# Walking through a minibinder design series against a DUF7674 family protein

The target is a DUF7674 family protein from Erwiniaceae, and the binder is a 63-residue minibinder.

Target sequence: MITETEKLVEYYRSFSVKIDEDVKKCFEFWNPENPPALLLFSAIGRSIGFHIDELNENEKCILFNSIEDGIVSKDQTVSTAVATGLIEALVGAIGEDDNKWKRIFIFLGPETKKHALAWGNLFEK

Starting design: QDFLDMIIEALERLPKKGDKGFADRLEKLIKFIEDNKDKPSSYGPIRFRFHRLIEDYIREALA

Co-folded model of the target and the binder:
Amino acid sequence: MITETEKLVEYYRSFSVKIDEDVKKCFEFWNPENPPALLLFSAIGRSIGFHIDELNENEKCILFNSIEDGIVSKDQTVSTAVATGLIEALVGAIGEDDNKWKRIFIFLGPETKKHALAWGNLFEK
Amino acid sequence: QDFLDMIIEALERLPKKGDKGFADRLEKLIKFIEDNKDKPSSYGPIRFRFHRLIEDYIREALA
């Protein structure tokens, strides 16, 4: 049976060969076990931050709409994996690169923005 | 709360081999979580240290 987090992982890795490769490394490290969901989503978030310029505007919109759906999901495993795993890792990967923040921020959904800003403020403290 | 359970699950499954510094930081974070999981003020620090460990794990284990 394929879990909702597993379906999302396969979906996210389809956006870019480079994201797919980063996720594959995570699966290879943990083989024969599946990686913990939080680590897998963290790897995805970090990979998105590094490789976002591989995506055109439409692909960015589709990607971040899915991330927004994830953070508001009624499935608490999904919403936690997206919020604590993916989004927090994305914030960390972008770091203080203001130009990259400008390019990404406009695509973030409202709940994604809220979480990313809250985490960025806590990160500085 | 669900993020604490997921963090603990991830940390317990991370390999303890690697450099001694990583293993020590991993054990200390697990203890910190056990000691502070009922204190919401610790949740930011827990997530911060978790992400620092994951960055190091990615850099060393997946490089």
């Amino acid at each position: 049976m394929i879990t909702e987090t597993e379906k999302l992982v396969e979906y996210y890795r389809s956006f870019s060969v480079k994201i797919d490769e980063d996720v594959k490394k995570c699966f290879e490290f943990w083989n024969p076990e599946n990686p913990p969901a939080l680590l897998l989503f963290s790897a995805i978030g970090r990979s998105i931050g590094f490789h976002i310029d591989e995506l055109n505007e439409n692909e960015k919109c589709i990607l971040f709409n899915s991330i927004e759906d994830g953070i508001v999901s009624k499935d608490q495993t999904v919403s936690t994996a997206v919020a604590t795993g993916l989004i927090e890792a994305l914030v960390g990967a972008i770091g203080e690169d203001d130009n990259k923040w400008k390019r990404i921020f406009i695509f973030l959904g409202p709940e994604t923005k809220k979480h990313a800003l809250a985490w960025g403020n806590l990160f500085e403290k | 709360q669900d993020f604490l359970d997921m963090i603990i699950e991830a940390l317990e499954r991370l390999p303890k081999k690697g450099d001694k510094g990583f293993a020590d930081r991993l054990e200390k974070l697990i203890k910190f979580i056990e000691d502070n999981k009922d204190k919401p003020s610790s949740y930011g620090p827990i997530r911060f240290r978790f992400h620092r460990l994951i960055e190091d794990y990615i850099r060393e284990a997946l490089a």

Every structure and binding effect described here is a computational prediction; none was measured in an experiment.

1. The first design made two substitutions in the starting design: leucine in place of Phe3 and glutamate in place of Tyr57. Phe3, on the binder's first helix, packed against the target's Thr84; Tyr57, on its third helix, packed against the target's Phe29. Relative to the starting design, the pair was predicted not to alter the association with the target, so the starting design remained the best so far. Leu3 reached Thr80 as well as Thr84, and Glu57 still lay against Phe29. Contacts were largely kept, which may be why little changed, though a pair can also hide two opposing effects.

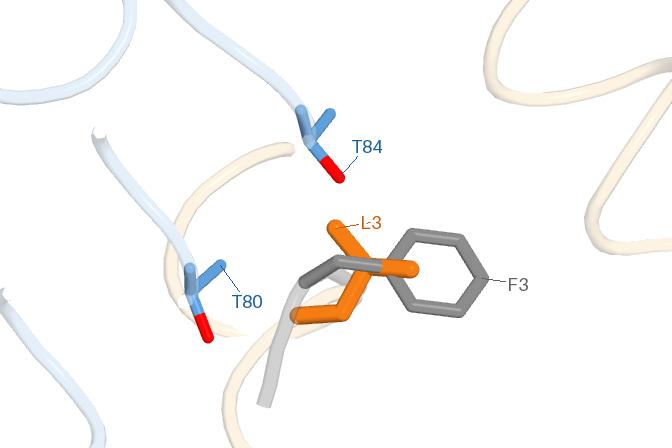
Leucine in place of the binder's Phe3, with the old side chain in gray, the new one in orange, and the target's Thr80 and Thr84 in blue. In every panel, a dashed line is a polar contact in that particular model; a bond that most other predictions lack is treated as absent in the text.

2. Next came tryptophan in place of Arg13. This first-helix arginine packed on the target's Trp30 and Pro36, formed a salt bridge with Glu33, and used its side chain to hydrogen-bond to the backbone of Asn34. With tryptophan there, target binding was predicted to diminish severely, and the substitution was not carried forward. The model gave no trustworthy placement for Trp13, so its contacts cannot be read. A likely reason is charge: tryptophan cannot form a salt bridge with Glu33.

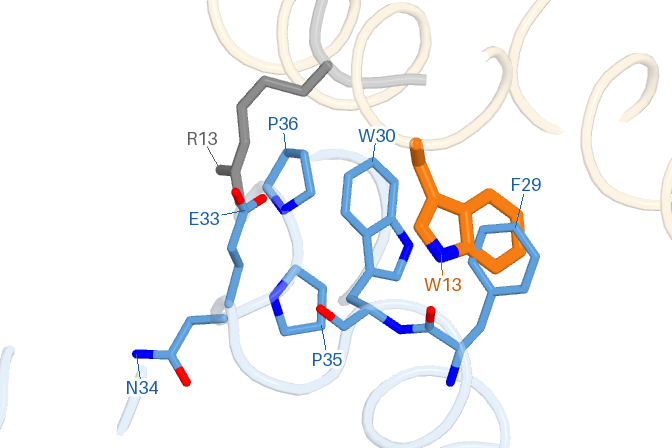
Tryptophan in place of the binder's Arg13, laid onto the earlier design's pose, near the target's Phe29, Trp30, Glu33, Asn34, Pro35 and Pro36.

3. The third design placed alanine at Arg59, a third-helix residue with no lasting contact to the target. It was this alanine whose consequences were computed, and binding was expected to hold. The best design so far was still the starting one. Ala59 made no lasting contact either; elsewhere, the binder's Met6 gained packing on the target's Thr77 while Phe3 lost its packing on Thr84. Since the arginine had contributed no steady contact, its removal probably cost little.

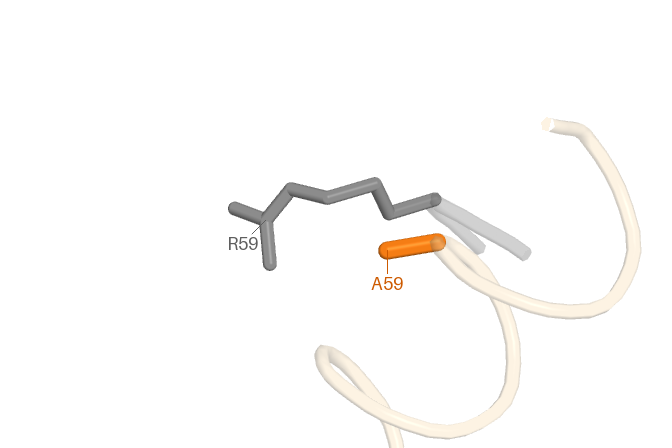
Alanine in place of the binder's Arg59, with no target residue close enough to be drawn.

4. Serine then replaced Glu9, a first-helix residue that also lacked a steady contact with the target. It seems, from the predictions, that serine in place of Glu9 was unfavorable to binding, and the starting design was kept. The modelled position of Ser9 was too uncertain to interpret. Because Glu9 touched nothing consistently, the contacts do not explain this loss.

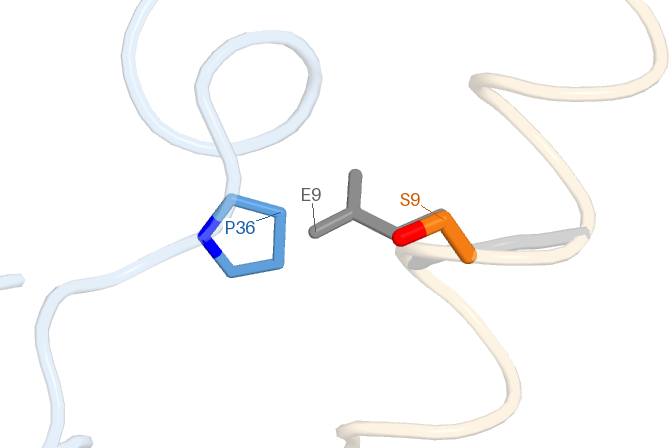
Serine in place of the binder's Glu9, with the target's Pro36.

5. In the fifth design, glutamine took the place of Leu14, a loop residue just after the first helix that packed on the target's Trp30 and Leu39. The glutamine variant was predicted to bind the target less tightly than the best design so far, which therefore stayed unchanged. Gln14 had no reliably modelled pose. The inference is that a polar side chain suits this greasy spot less well than leucine.

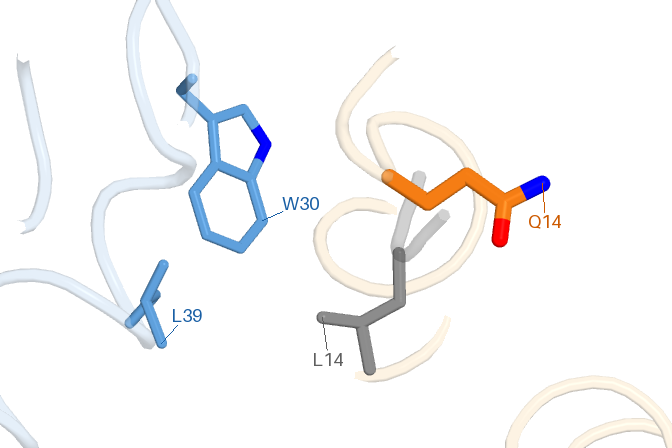
Glutamine in place of the binder's Leu14, with the target's Trp30 and Leu39.

6. Position 9 was revisited with phenylalanine in place of Glu9, which, as before, had no steady target contact. Relative to the best design so far, this substitution was predicted to weaken the association with the target greatly, and it was dropped. Phe9 could not be placed with confidence. Neither a small polar residue nor a large aromatic one served here, but the contacts do not say why.

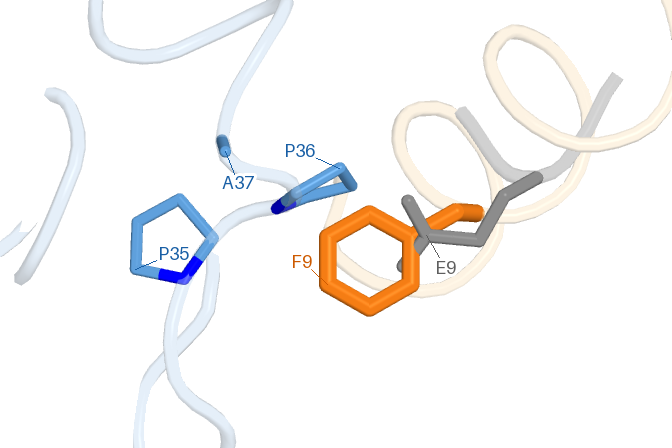
Phenylalanine in place of the binder's Glu9, laid onto the earlier design's pose, near the target's Pro35, Pro36 and Ala37.

7. Methionine was substituted for Ile7, a first-helix residue packed on the target's Leu38. With methionine in place, target binding was predicted to be enhanced, and this design became the best so far. Met7 kept the packing on Leu38, while the binder's Met6 lost contact with Ala81 and Ala61 lost contact with Phe29. The contact list does not account for the gain; methionine's longer, flexible, nonpolar chain may simply fit better.

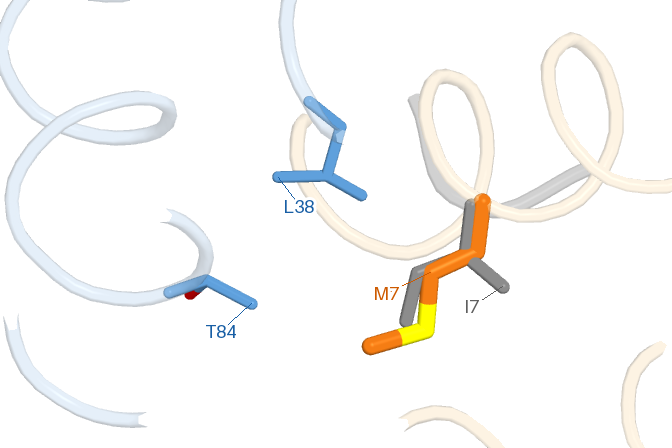
Methionine in place of the binder's Ile7, with the target's Leu38 and Thr84.

8. Starting from that design, glutamine replaced both Met7 and Gly44. Met7 packed on the target's Leu38, and Gly44, at the start of the third helix, only grazed Trp119, Leu122 and Phe123. It was this pair whose consequences were computed, and binding was expected to worsen markedly, so neither substitution was kept. Neither glutamine had a dependable pose. Polarity beside Leu38 and added bulk at the glycine are both plausible causes, and the pair cannot separate them.

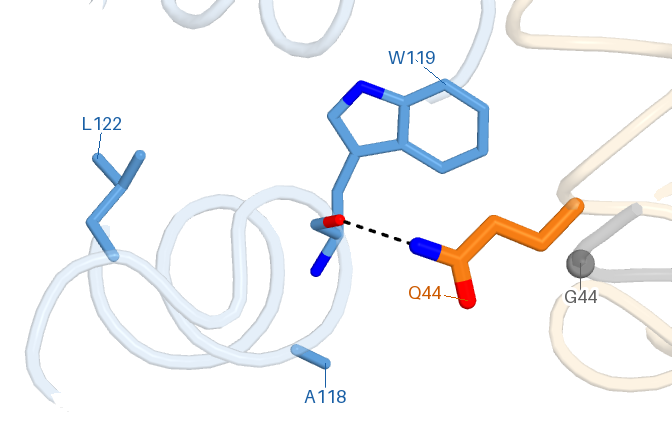
Glutamine in place of the binder's Gly44, with the target's Ala118, Trp119 and Leu122.

9. Serine was placed at Ala10, a first-helix residue packed on the target's Pro36 and Leu39. It seems, in the model, that serine in place of Ala10 was unfavorable to binding, and the Met7 design remained the best so far. Ser10 touched the same two target residues, so the contacts alone do not explain the loss. The added hydroxyl, a polar group among nonpolar neighbors, may be the cost.

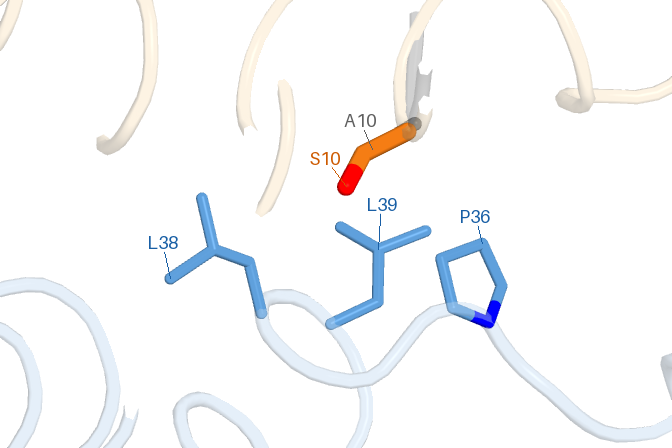
Serine in place of the binder's Ala10, with the target's Pro36, Leu38 and Leu39.

10. The tenth design combined leucine in place of Phe3 with methionine in place of Arg47. Phe3 packed on the target's Thr84; Arg47, on the third helix, packed on Trp119 and Glu88 and formed a salt bridge with Glu88. The double variant was predicted to bind the target far less tightly than the best design so far, and was set aside. Neither new side chain had a clear placement. Loss of the charge facing Glu88 is a reasonable suspect, but this design does not isolate it.

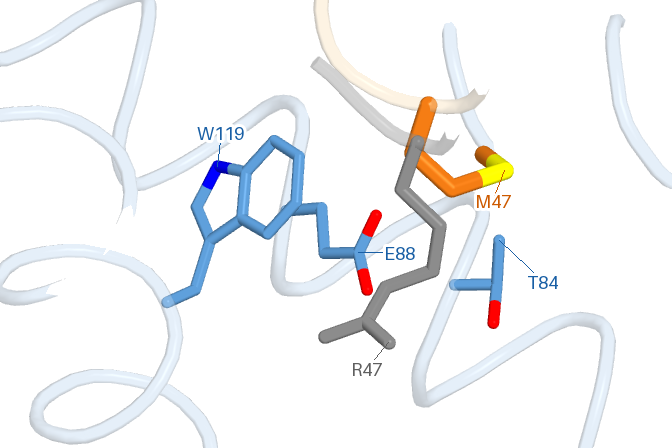
Methionine in place of the binder's Arg47, with the target's Thr84, Glu88 and Trp119.

11. Phenylalanine was substituted for Tyr57, the third-helix residue packed on the target's Phe29. Relative to the best design so far, this change was predicted to strengthen the association with the target greatly, and it was carried forward. Phe57 packed on Trp30 and Leu39 as well as Phe29. Losing the hydroxyl probably suits this aromatic, nonpolar pocket, even though a few neighboring contacts shifted.

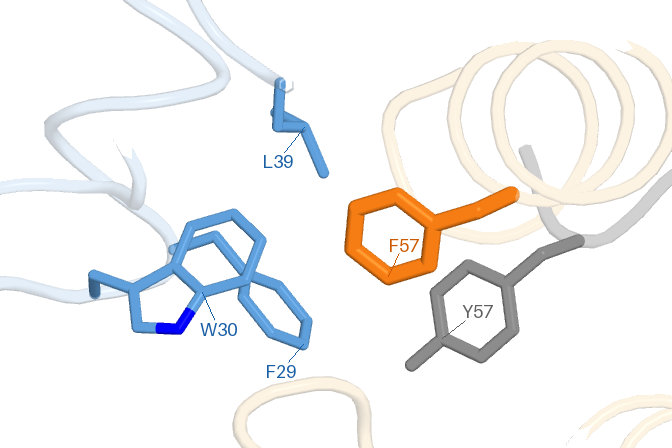
Phenylalanine in place of the binder's Tyr57, with the target's Phe29, Trp30 and Leu39.

12. Two third-helix residues changed next: leucine in place of Arg47 and arginine in place of Phe50. Arg47 formed its salt bridge with the target's Glu88 and packed on Trp119, while Phe50 packed on Leu38. With both substitutions, target binding was predicted to diminish severely, so the Phe57 design stayed the best so far. Neither residue was placed reliably. The pair removed a charge near Glu88 and put one near a nonpolar leucine; either could have hurt.

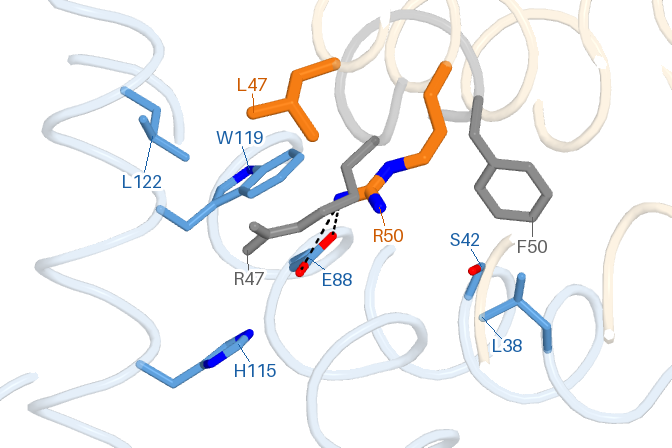
Leucine in place of the binder's Arg47 and arginine in place of Phe50, with the target's Leu38, Ser42, Glu88, His115, Trp119 and Leu122.

13. Valine alone then replaced Arg47, whose contacts were the Glu88 salt bridge and packing on Trp119. It was this single substitution whose consequences were computed, and binding was expected to worsen greatly; it was not kept. Val47 still packed on the target's Trp119 but had no salt bridge with Glu88. That points to the lost charge pairing as the likely cost.

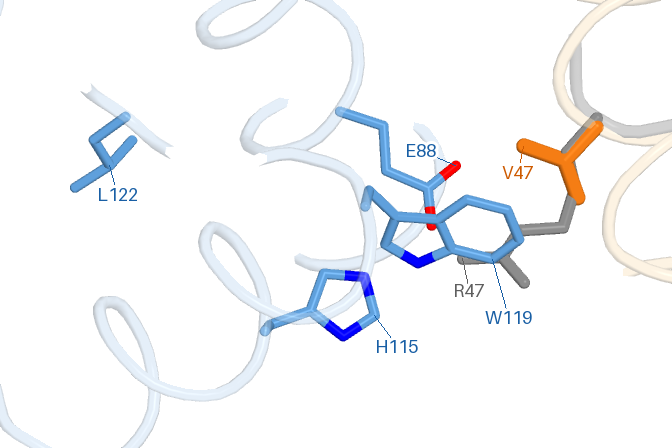
Valine in place of the binder's Arg47, with the target's Glu88, His115, Trp119 and Leu122.

14. This design joined lysine in place of Arg13 with isoleucine in place of Glu55. Arg13 held its salt bridge with the target's Glu33, its hydrogen bonds with Asn34 and Trp30, and its packing on Pro36; Glu55, on the third helix, formed a salt bridge with the target's Arg46. It seems, by prediction, that the pair was strongly unfavorable to binding, and the best design so far was unchanged. Neither new residue had a settled pose. Lysine keeps the positive charge, whereas isoleucine cannot pair with Arg46, but the blame cannot be divided.

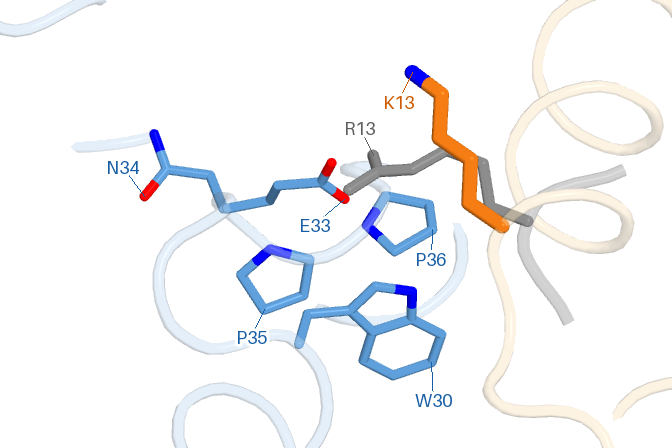
Lysine in place of the binder's Arg13, laid onto the earlier design's pose, near the target's Trp30, Glu33, Asn34, Pro35 and Pro36.

15. Leucine in place of Asp2 was combined with phenylalanine in place of Ile58. Asp2, at the start of the first helix, packed on the target's Gln76; Ile58, on the third helix, packed on Ala43 and Arg46. The double variant was predicted to bind the target more tightly than the best design so far, and it took over that role. Leu2 stayed on Gln76, while Phe58 added Leu39 and Ser42 to its contacts. The larger aromatic surface may have helped, though the share owed to each substitution is unknown.

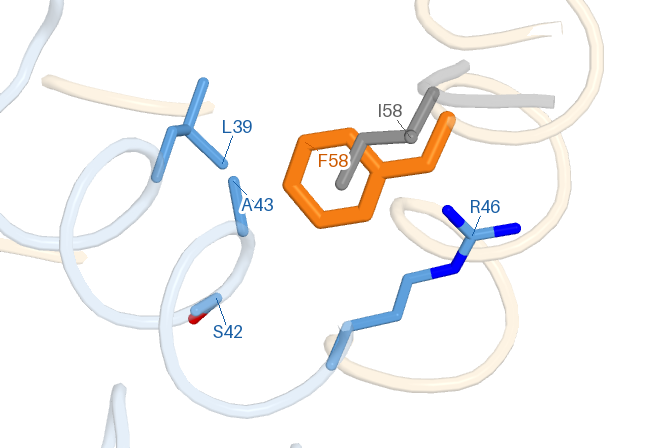
Phenylalanine in place of the binder's Ile58, with the target's Leu39, Ser42, Ala43 and Arg46.

16. Arginine replaced Phe48, a third-helix residue packed on the target's Phe123. Relative to the best design so far, it was predicted not to alter the association with the target, and it was not adopted. Arg48 still packed on Phe123, and its side chain hydrogen-bonded to the backbone of Leu122. The new polar contact may have offset the lost aromatic ring.

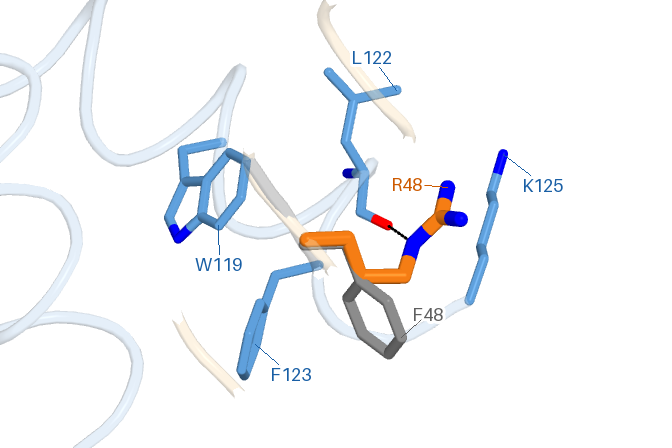
Arginine in place of the binder's Phe48, with the target's Trp119, Leu122, Phe123 and Lys125.

17. Valine was placed at Ala61, near the end of the third helix, where alanine made only fleeting contact with the target's Lys25 and Phe29. With valine there, target binding was predicted to be preserved, and the best design so far did not change. Val61 packed on Phe29, as did the neighboring Leu62, but Leu62 lost its backbone hydrogen bond to Lys25. These gains and losses may have roughly cancelled.

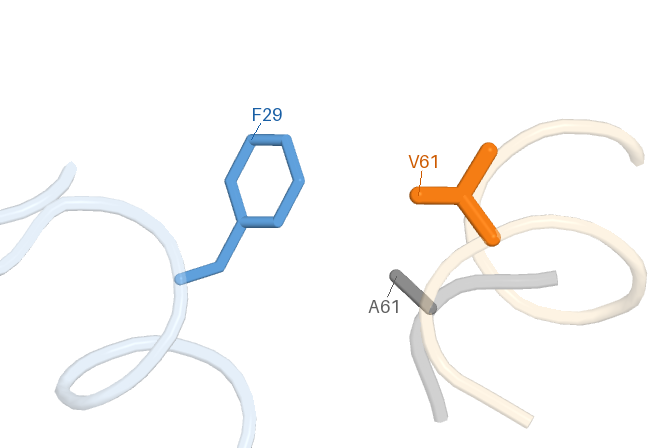
Valine in place of the binder's Ala61, with the target's Phe29.

18. Tyrosine was then tried at Arg13, which paired with the target's Glu33, hydrogen-bonded through its side chain to the backbone of Asn34, and packed on Pro36. It was this tyrosine whose consequences were computed, and binding was expected to worsen greatly, so the arginine was retained. Tyr13 kept the Asn34 hydrogen bond and packed on Trp30, Glu33, Pro35 and Pro36, yet had no salt bridge. More packing apparently did not make up for the missing charge.

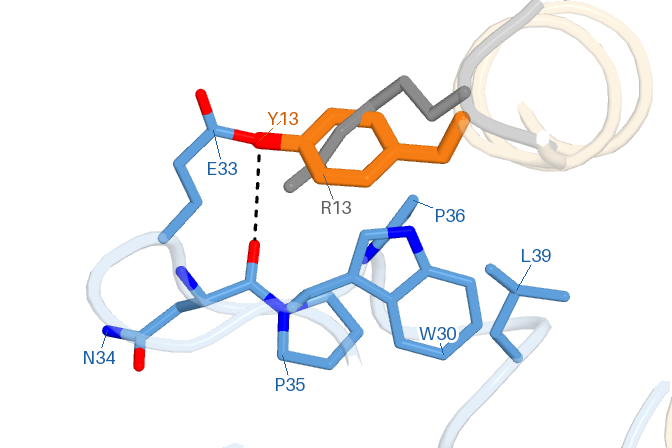
Tyrosine in place of the binder's Arg13, with the target's Trp30, Glu33, Asn34, Pro35, Pro36 and Leu39.

19. Finally, alanine replaced Leu14, the loop residue packed on the target's Trp30 and Leu39. It seems, from the model, that alanine here was strongly unfavorable to binding, and it was not carried forward. Ala14 made only slight contact with Trp30 and none with Leu39. The smaller side chain probably left too little nonpolar surface.

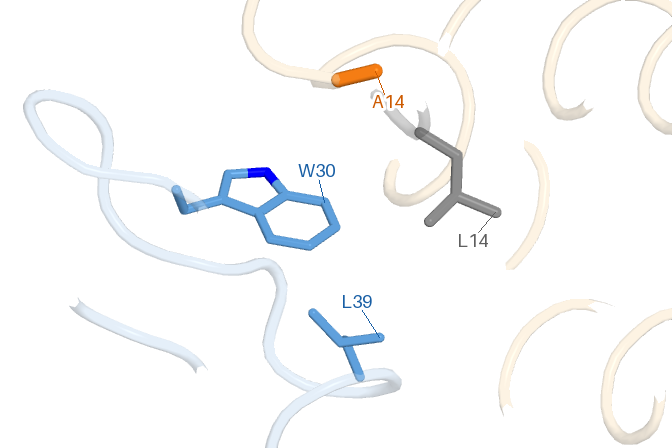
Alanine in place of the binder's Leu14, with the target's Trp30 and Leu39.

The overall best was the design from paragraph 15, carrying Leu2, Met7, Phe57 and Phe58. It was predicted to bind far better than the starting design.

Final design: QLFLDMMIEALERLPKKGDKGFADRLEKLIKFIEDNKDKPSSYGPIRFRFHRLIEDFFREALA

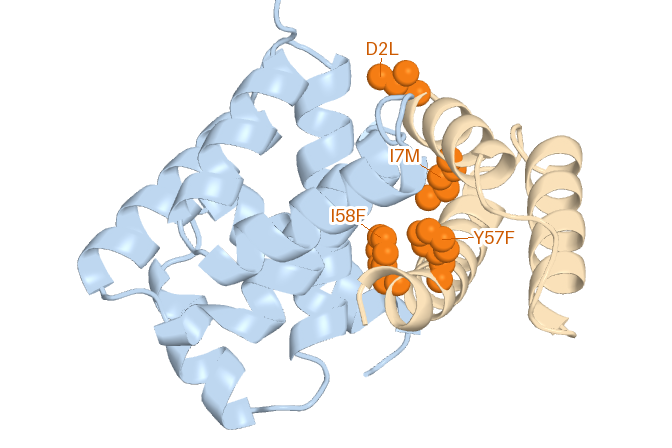
The whole final complex, with the target in pale blue, the binder in pale orange, and the side chains that differ from the starting design as orange spheres.

What this target wants, as far as the predictions go, is a nonpolar center framed by well-placed charges. On the binder's first helix, they favor methionine at position 7 against the target's Leu38, and alanine at 10 beside Pro36 and Leu39. In the following loop, position 14 needs a nonpolar side chain as large as leucine; glutamine and alanine both fared worse. On the third helix, phenylalanine at 57 suits the target's Phe29 and Trp30. Phenylalanine at 58 and leucine at 2 are favored only as a pair.

Arginine is favored at 13, facing the target's Glu33, and at 47, facing Glu88. Uncharged replacements did badly wherever they were tested alone, even when packing survived. Lysine at 13 remains unresolved because it was tried only alongside the loss of Glu55, which pairs with the target's Arg46. Phe50 and Gly44 are also best left alone, although their changes were never tested singly. Glu9 should stay too, for reasons the contacts do not reveal.

Positions 48, 59 and 61 look more forgiving, at least toward the single substitutions tried there. The main things to avoid are removing the charges that face Glu33 and Glu88, and shrinking or adding polarity to the side chains that cover Trp30, Leu38 and Leu39.